The target is a cysteine desulfurase from Lactobacillaceae.

Target sequence: MAYSKETTLKGDTVTYTLSPAAKKFALKDVGFNETKRGNFVLERGLDPDSPYNPKVTLKITVDADLTGFWMKALTSNGLHEVNIFELPESKGMVEQFRYNMNAMIERDILMPVAD

Starting nanobody, numbered sequentially along the chain: QVQLQESGGGLVQAGGSLRLSCAASGNTKYIIAMGWYRQAPGKERELVASIASNGKTKYADSVKGRFTISRDNAKNTVYLQMNSLKPEDTAVYYCAAEALVLSGGILTEYYQEIYWGQGTQVTVSS

All structures and effects on binding described here come from computational prediction, not from laboratory measurement.

## Mutant 1: Y30E and L107A

Consider Y30E with L107A. Relative to the starting design, which is the current lead, predicted affinity is sharply lowered. In the lead, Tyr30 of the binder's CDR1 loop rests against target Ile105 and hydrogen-bonds to target Glu106, while Leu107 of CDR3 grazes target Arg98 and Asn102. The mutant cannot be placed reliably on the target. Glutamate removes the ring and may repel Glu106, but the two mutations cannot be judged separately.

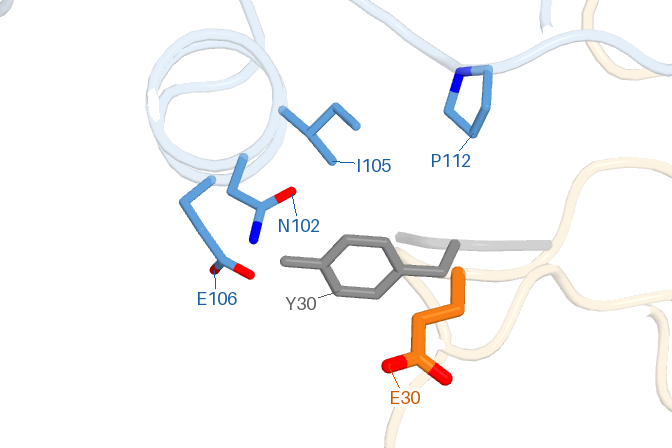
Y30E is overlaid on the lead's pose, with the old side chain gray, the new one orange, and target Asn102, Ile105, Glu106 and Pro112 blue. The close-ups each come from a single predicted structure, whose polar contacts are dashed; a bond that most other predictions lack is treated as absent in the text.

## Mutant 2: I106Y

The I106Y mutant's affinity is estimated to be close to that of the current lead. Ile106 in CDR3 lies against Glu95, Arg98 and Tyr99 along a target helix, whereas tyrosine finds no lasting contact. This packing therefore seems dispensable. The mutation is not kept.

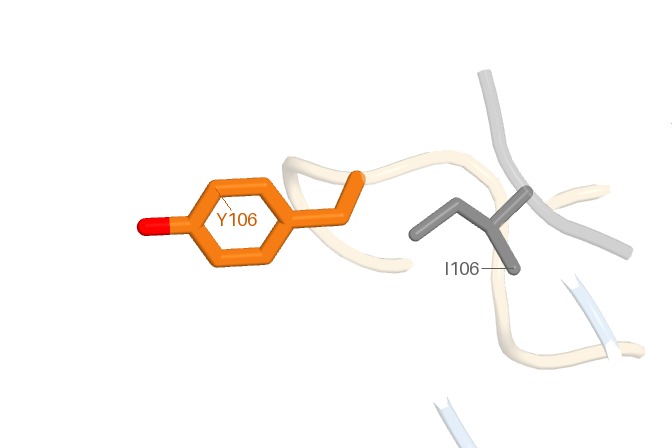
I106Y is shown with the old binder laid onto the new pose.

## Mutant 3: Q112F

Q112F pushes predicted binding downward. Gln112 in CDR3 has no consistent target partner in the lead, and the mutant's binding position is uncertain, so the contacts do not explain the loss.

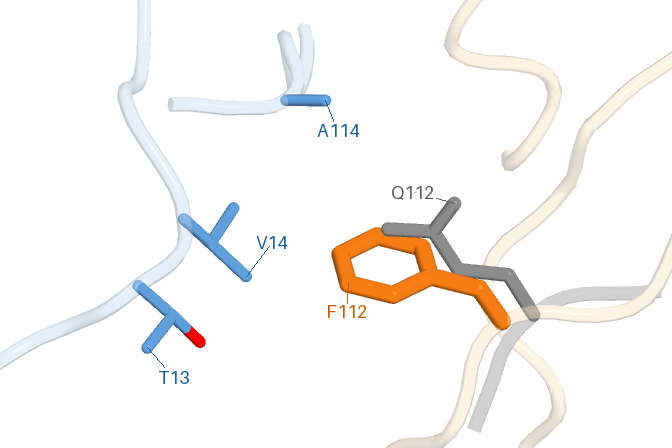
Q112F is shown with target Thr13, Val14 and Ala114.

## Mutant 4: I32S

The I32S mutant gives a predicted loss of affinity. Ile32 in CDR1 covers target Pro112, Val113 and Ala114, and with serine no dependable complex emerges. A small polar side chain is probably a poor match for this nonpolar stretch.

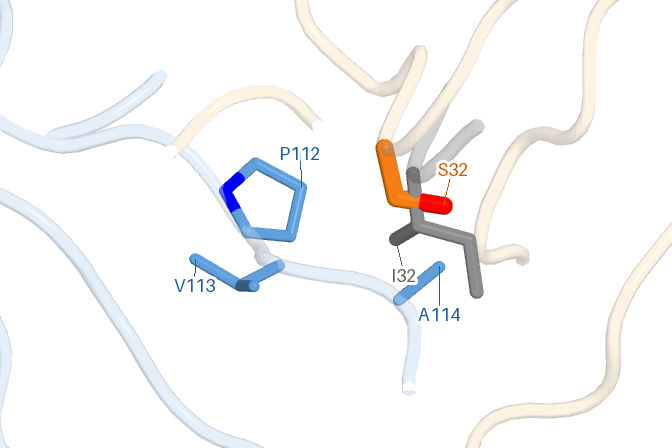
I32S is shown with target Pro112, Val113 and Ala114.

## Mutant 5: Y30N

For Y30N, the prediction points to a large loss of affinity. Binder Tyr30 engages target Ile105 and Glu106, but the mutant has no well-defined binding mode. Asparagine can also form hydrogen bonds, so this single mutation suggests that the reach and packing surface of tyrosine matter.

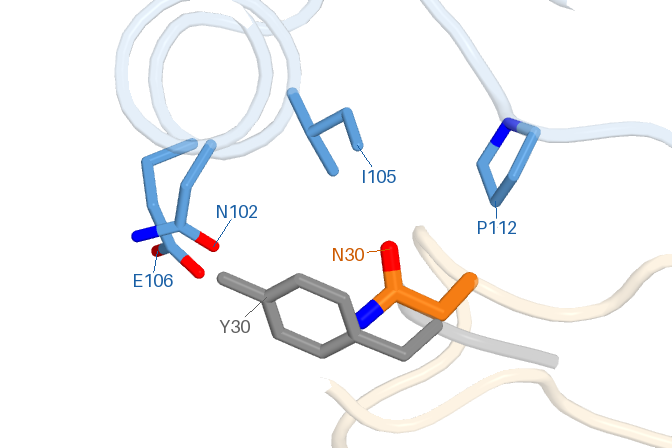
Y30N is shown with target Asn102, Ile105, Glu106 and Pro112.

## Mutant 6: I106Y and Y110S

Swapping in I106Y and Y110S is expected to leave a much weaker binder. The lead's Ile106 touches the target helix and its Tyr110, also in CDR3, makes no stable contact; the mutant cannot be positioned with confidence. Since I106Y alone is neutral, suspicion falls on Y110S or the combination. Tyr110 may help to shape the loop.

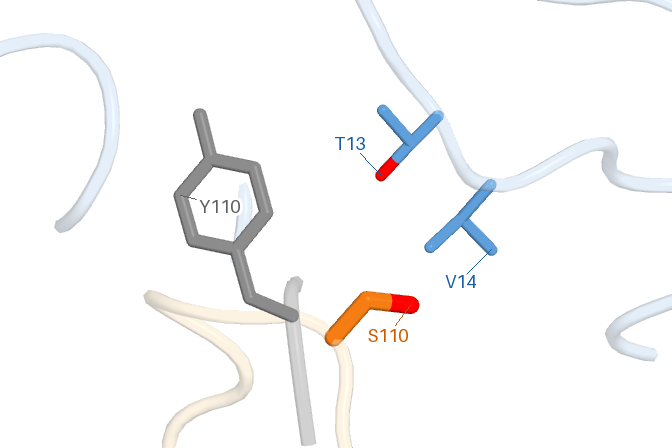
Y110S is shown with target Thr13 and Val14.

## Mutant 7: Y30T and L102S

Consider Y30T with L102S. Computed affinity falls far below that of the current lead, and no reliable interface forms. Leu102 in CDR3 only brushes target Asn102, so losing binder Tyr30 is the likelier cause, although this pair does not isolate it.

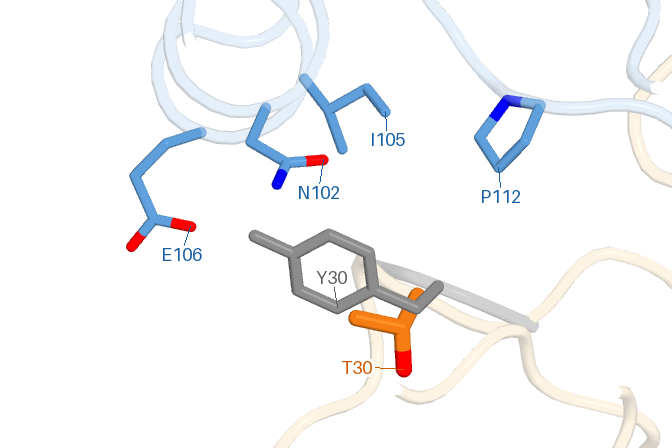
Y30T is shown with target Asn102, Ile105, Glu106 and Pro112.

## Mutant 8: N54Y and L100I

With N54Y and L100I, affinity is estimated to be far lower than that of the current lead. Asn54 in CDR2 hydrogen-bonds to target Glu6 and touches Val113, while Leu100 in CDR3 sits against target Val14 and Pro112. The mutant's placement is unresolved. Either the bulk of tyrosine or the different branching of isoleucine could spoil the fit.

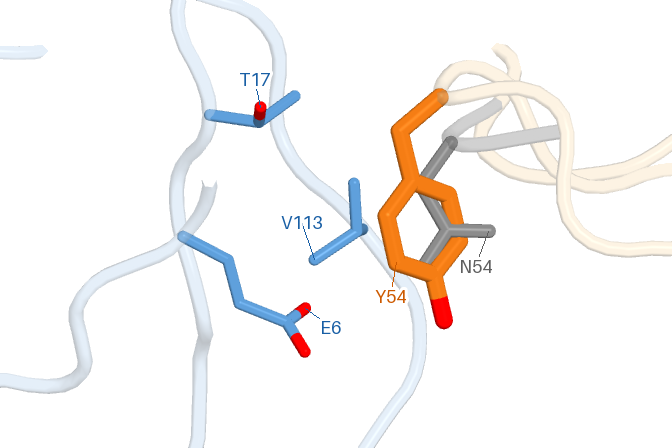
N54Y is shown with target Glu6, Thr17 and Val113.

## Mutant 9: A52K

A52K pushes predicted binding upward. Ala52 in CDR2 makes no sustained contact, whereas lysine forms a salt bridge with Asp115, the last residue of the target chain. The long, positive side chain apparently reaches a charge that alanine leaves unused. This mutant becomes the current lead.

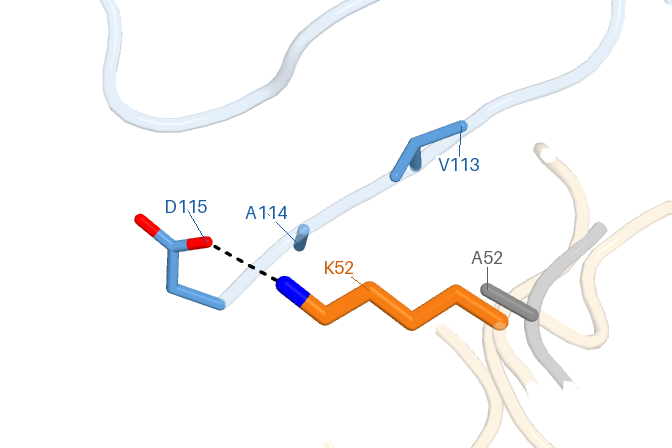
A52K is shown with target Val113, Ala114 and Asp115.

## Mutant 10: E98K and L107I

Adding E98K and L107I, both in CDR3, gives a predicted gain in affinity. Binder Glu98 has no regular partner, but lysine lightly touches target Asp115. Binder Leu107 lies against target Glu95 in this lead, and isoleucine meets target Asn102 instead. Reversing the charge near Asp115 may help, as may the new packing on the helix; their shares are unknown. Both join A52K in the current lead.

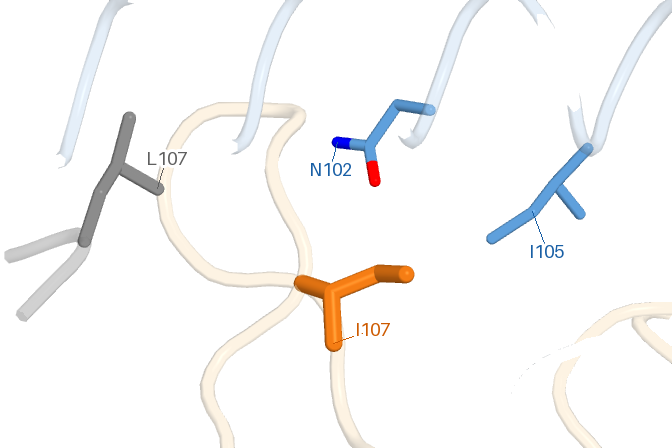
L107I is shown with target Asn102 and Ile105, with the old binder laid onto the new pose.

## Mutant 11: I106Y and Q112F

For I106Y with Q112F, the prediction points to a loss of affinity. Binder position 106 trades target Glu95 and Arg98 for Tyr99. Binder Gln112, which now hydrogen-bonds to the backbone of target Asp115, gives way to a phenylalanine against target Ala114, and binder Tyr110 gains contact with target Val14. The new packing plausibly fails to repay the lost hydrogen bond, and the lead stands.

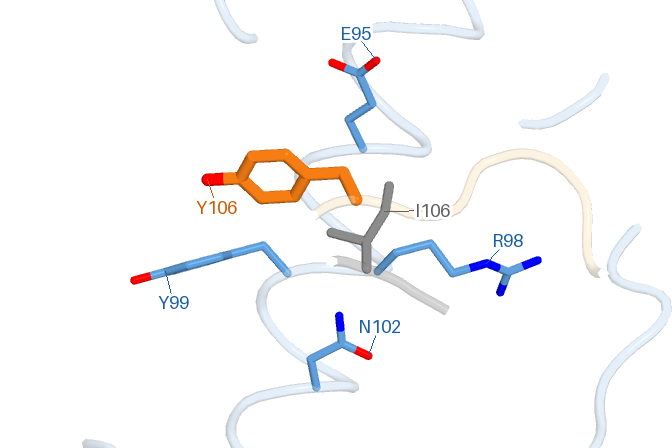
I106Y is shown with target Glu95, Arg98, Tyr99 and Asn102.

## Mutant 12: K52T and I106Y

Swapping in K52T and I106Y is expected to weaken binding greatly. Threonine touches target Ala114 but cannot replace the salt bridge to Asp115. Tyrosine only skims target Glu95, and binder Asn54 loses its packing against target Glu6. Given the benefit of A52K, the missing salt bridge is the likeliest explanation.

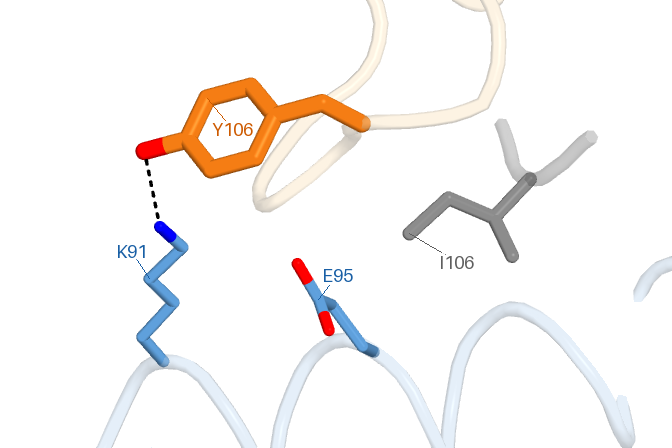
I106Y is shown with target Lys91 and Glu95, with the old binder laid onto the new pose.

## Mutant 13: Y30V and G105L

Consider Y30V with G105L. Relative to the current lead, modelled affinity is greatly lowered, and no trustworthy pose remains. Valine cannot reproduce the hydrogen bond from binder Tyr30 to target Glu106. Gly105 in CDR3 hydrogen-bonds through its backbone to target Asn102, an arrangement that leucine might distort. Either mutation could be responsible.

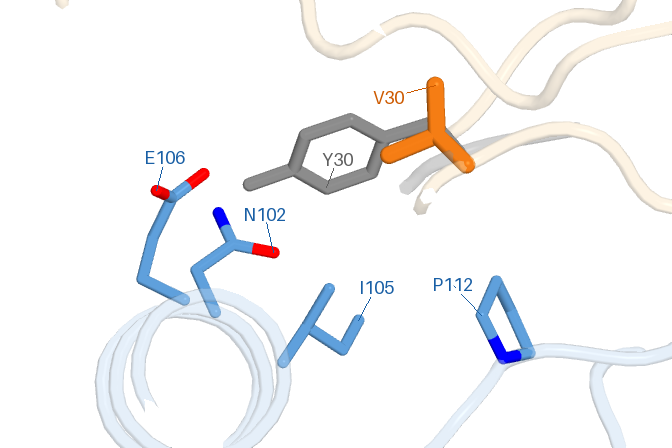
Y30V is shown with target Asn102, Ile105, Glu106 and Pro112.

## Mutant 14: L100R

The L100R mutant's affinity is estimated to be far below that of the current lead. Binder Leu100 nestles against target Val14 and Pro112, whereas the mutant finds no convincing position. This nonpolar patch probably cannot accommodate a long, charged side chain.

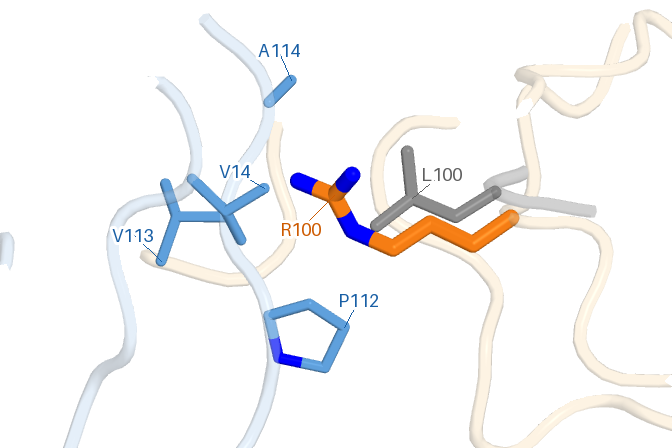
L100R is shown with target Val14, Pro112, Val113 and Ala114.

## Mutant 15: I32L and I106P

Together, I32L and I106P push predicted binding downward. Leucine preserves the contacts with target Pro112, Val113 and Ala114, but proline gives up target Glu95 and Arg98. Binder Lys52 exchanges its salt bridge for packing against target Ala114 and hydrogen bonds to the backbone of Ala114 and Asp115, while binder Leu100 leaves target Val14. Either mutation may shift the binder enough to disturb these other contacts.

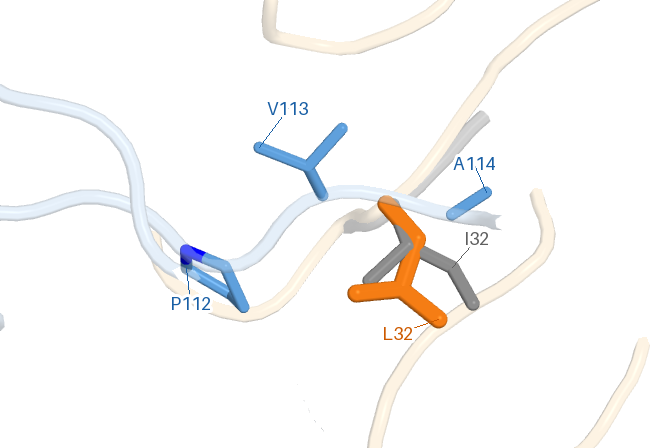
I32L is shown with target Pro112, Val113 and Ala114.

## Mutant 16: I106Y

I106Y alone gives predicted affinity on a par with the current lead. Contact with target Glu95 and Arg98 disappears, while binder Tyr110 settles against target Val14, perhaps in compensation. The mutation is not kept.

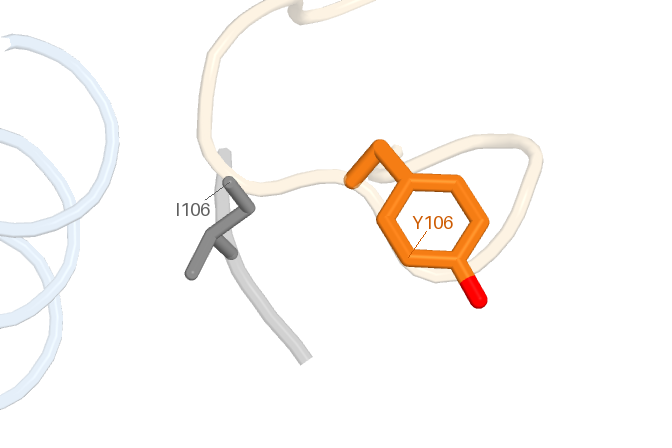
I106Y is shown with the lead laid onto the mutant's pose.

## What the target favors

The best design carries A52K, E98K and L107I. It is predicted to bind far better than the starting design, with moderate confidence in the modelled interface.

Final sequence: QVQLQESGGGLVQAGGSLRLSCAASGNTKYIIAMGWYRQAPGKERELVASIKSNGKTKYADSVKGRFTISRDNAKNTVYLQMNSLKPEDTAVYYCAAKALVLSGGIITEYYQEIYWGQGTQVTVSS

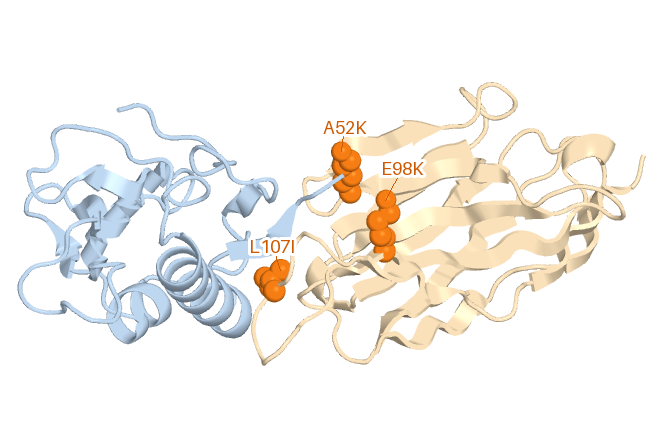
The final complex has the target in pale blue, the binder in pale orange, and the A52K, E98K and L107I side chains as orange spheres.

The predictions favor nonpolar side chains at binder positions 32 and 100: isoleucine over target Pro112 to Ala114, and leucine against target Val14 and Pro112. They also favor binder Tyr30, which combines packing against target Ile105 with a hydrogen bond to Glu106, and binder Lys52, which pairs with target Asp115. Binder Lys98 and Ile107 are supported only as a pair.

Polar contacts complete the modelled interface, although their individual worth is not established. Binder Lys29 and Glu109 form salt bridges with target Asp108 and Arg98, respectively, with Glu109 also near the like charge of target Asp12. Binder Ser53, Asn54, Gly105 and Gln112 supply hydrogen bonds.

The predictions argue against smaller replacements for binder Tyr30, serine at 32, arginine at 100, phenylalanine at 112 and giving up the Lys52 salt bridge. Position 106 tolerates tyrosine but gains nothing from it. Even CDR3 residues that make no lasting contact with the target should not be assumed free to change.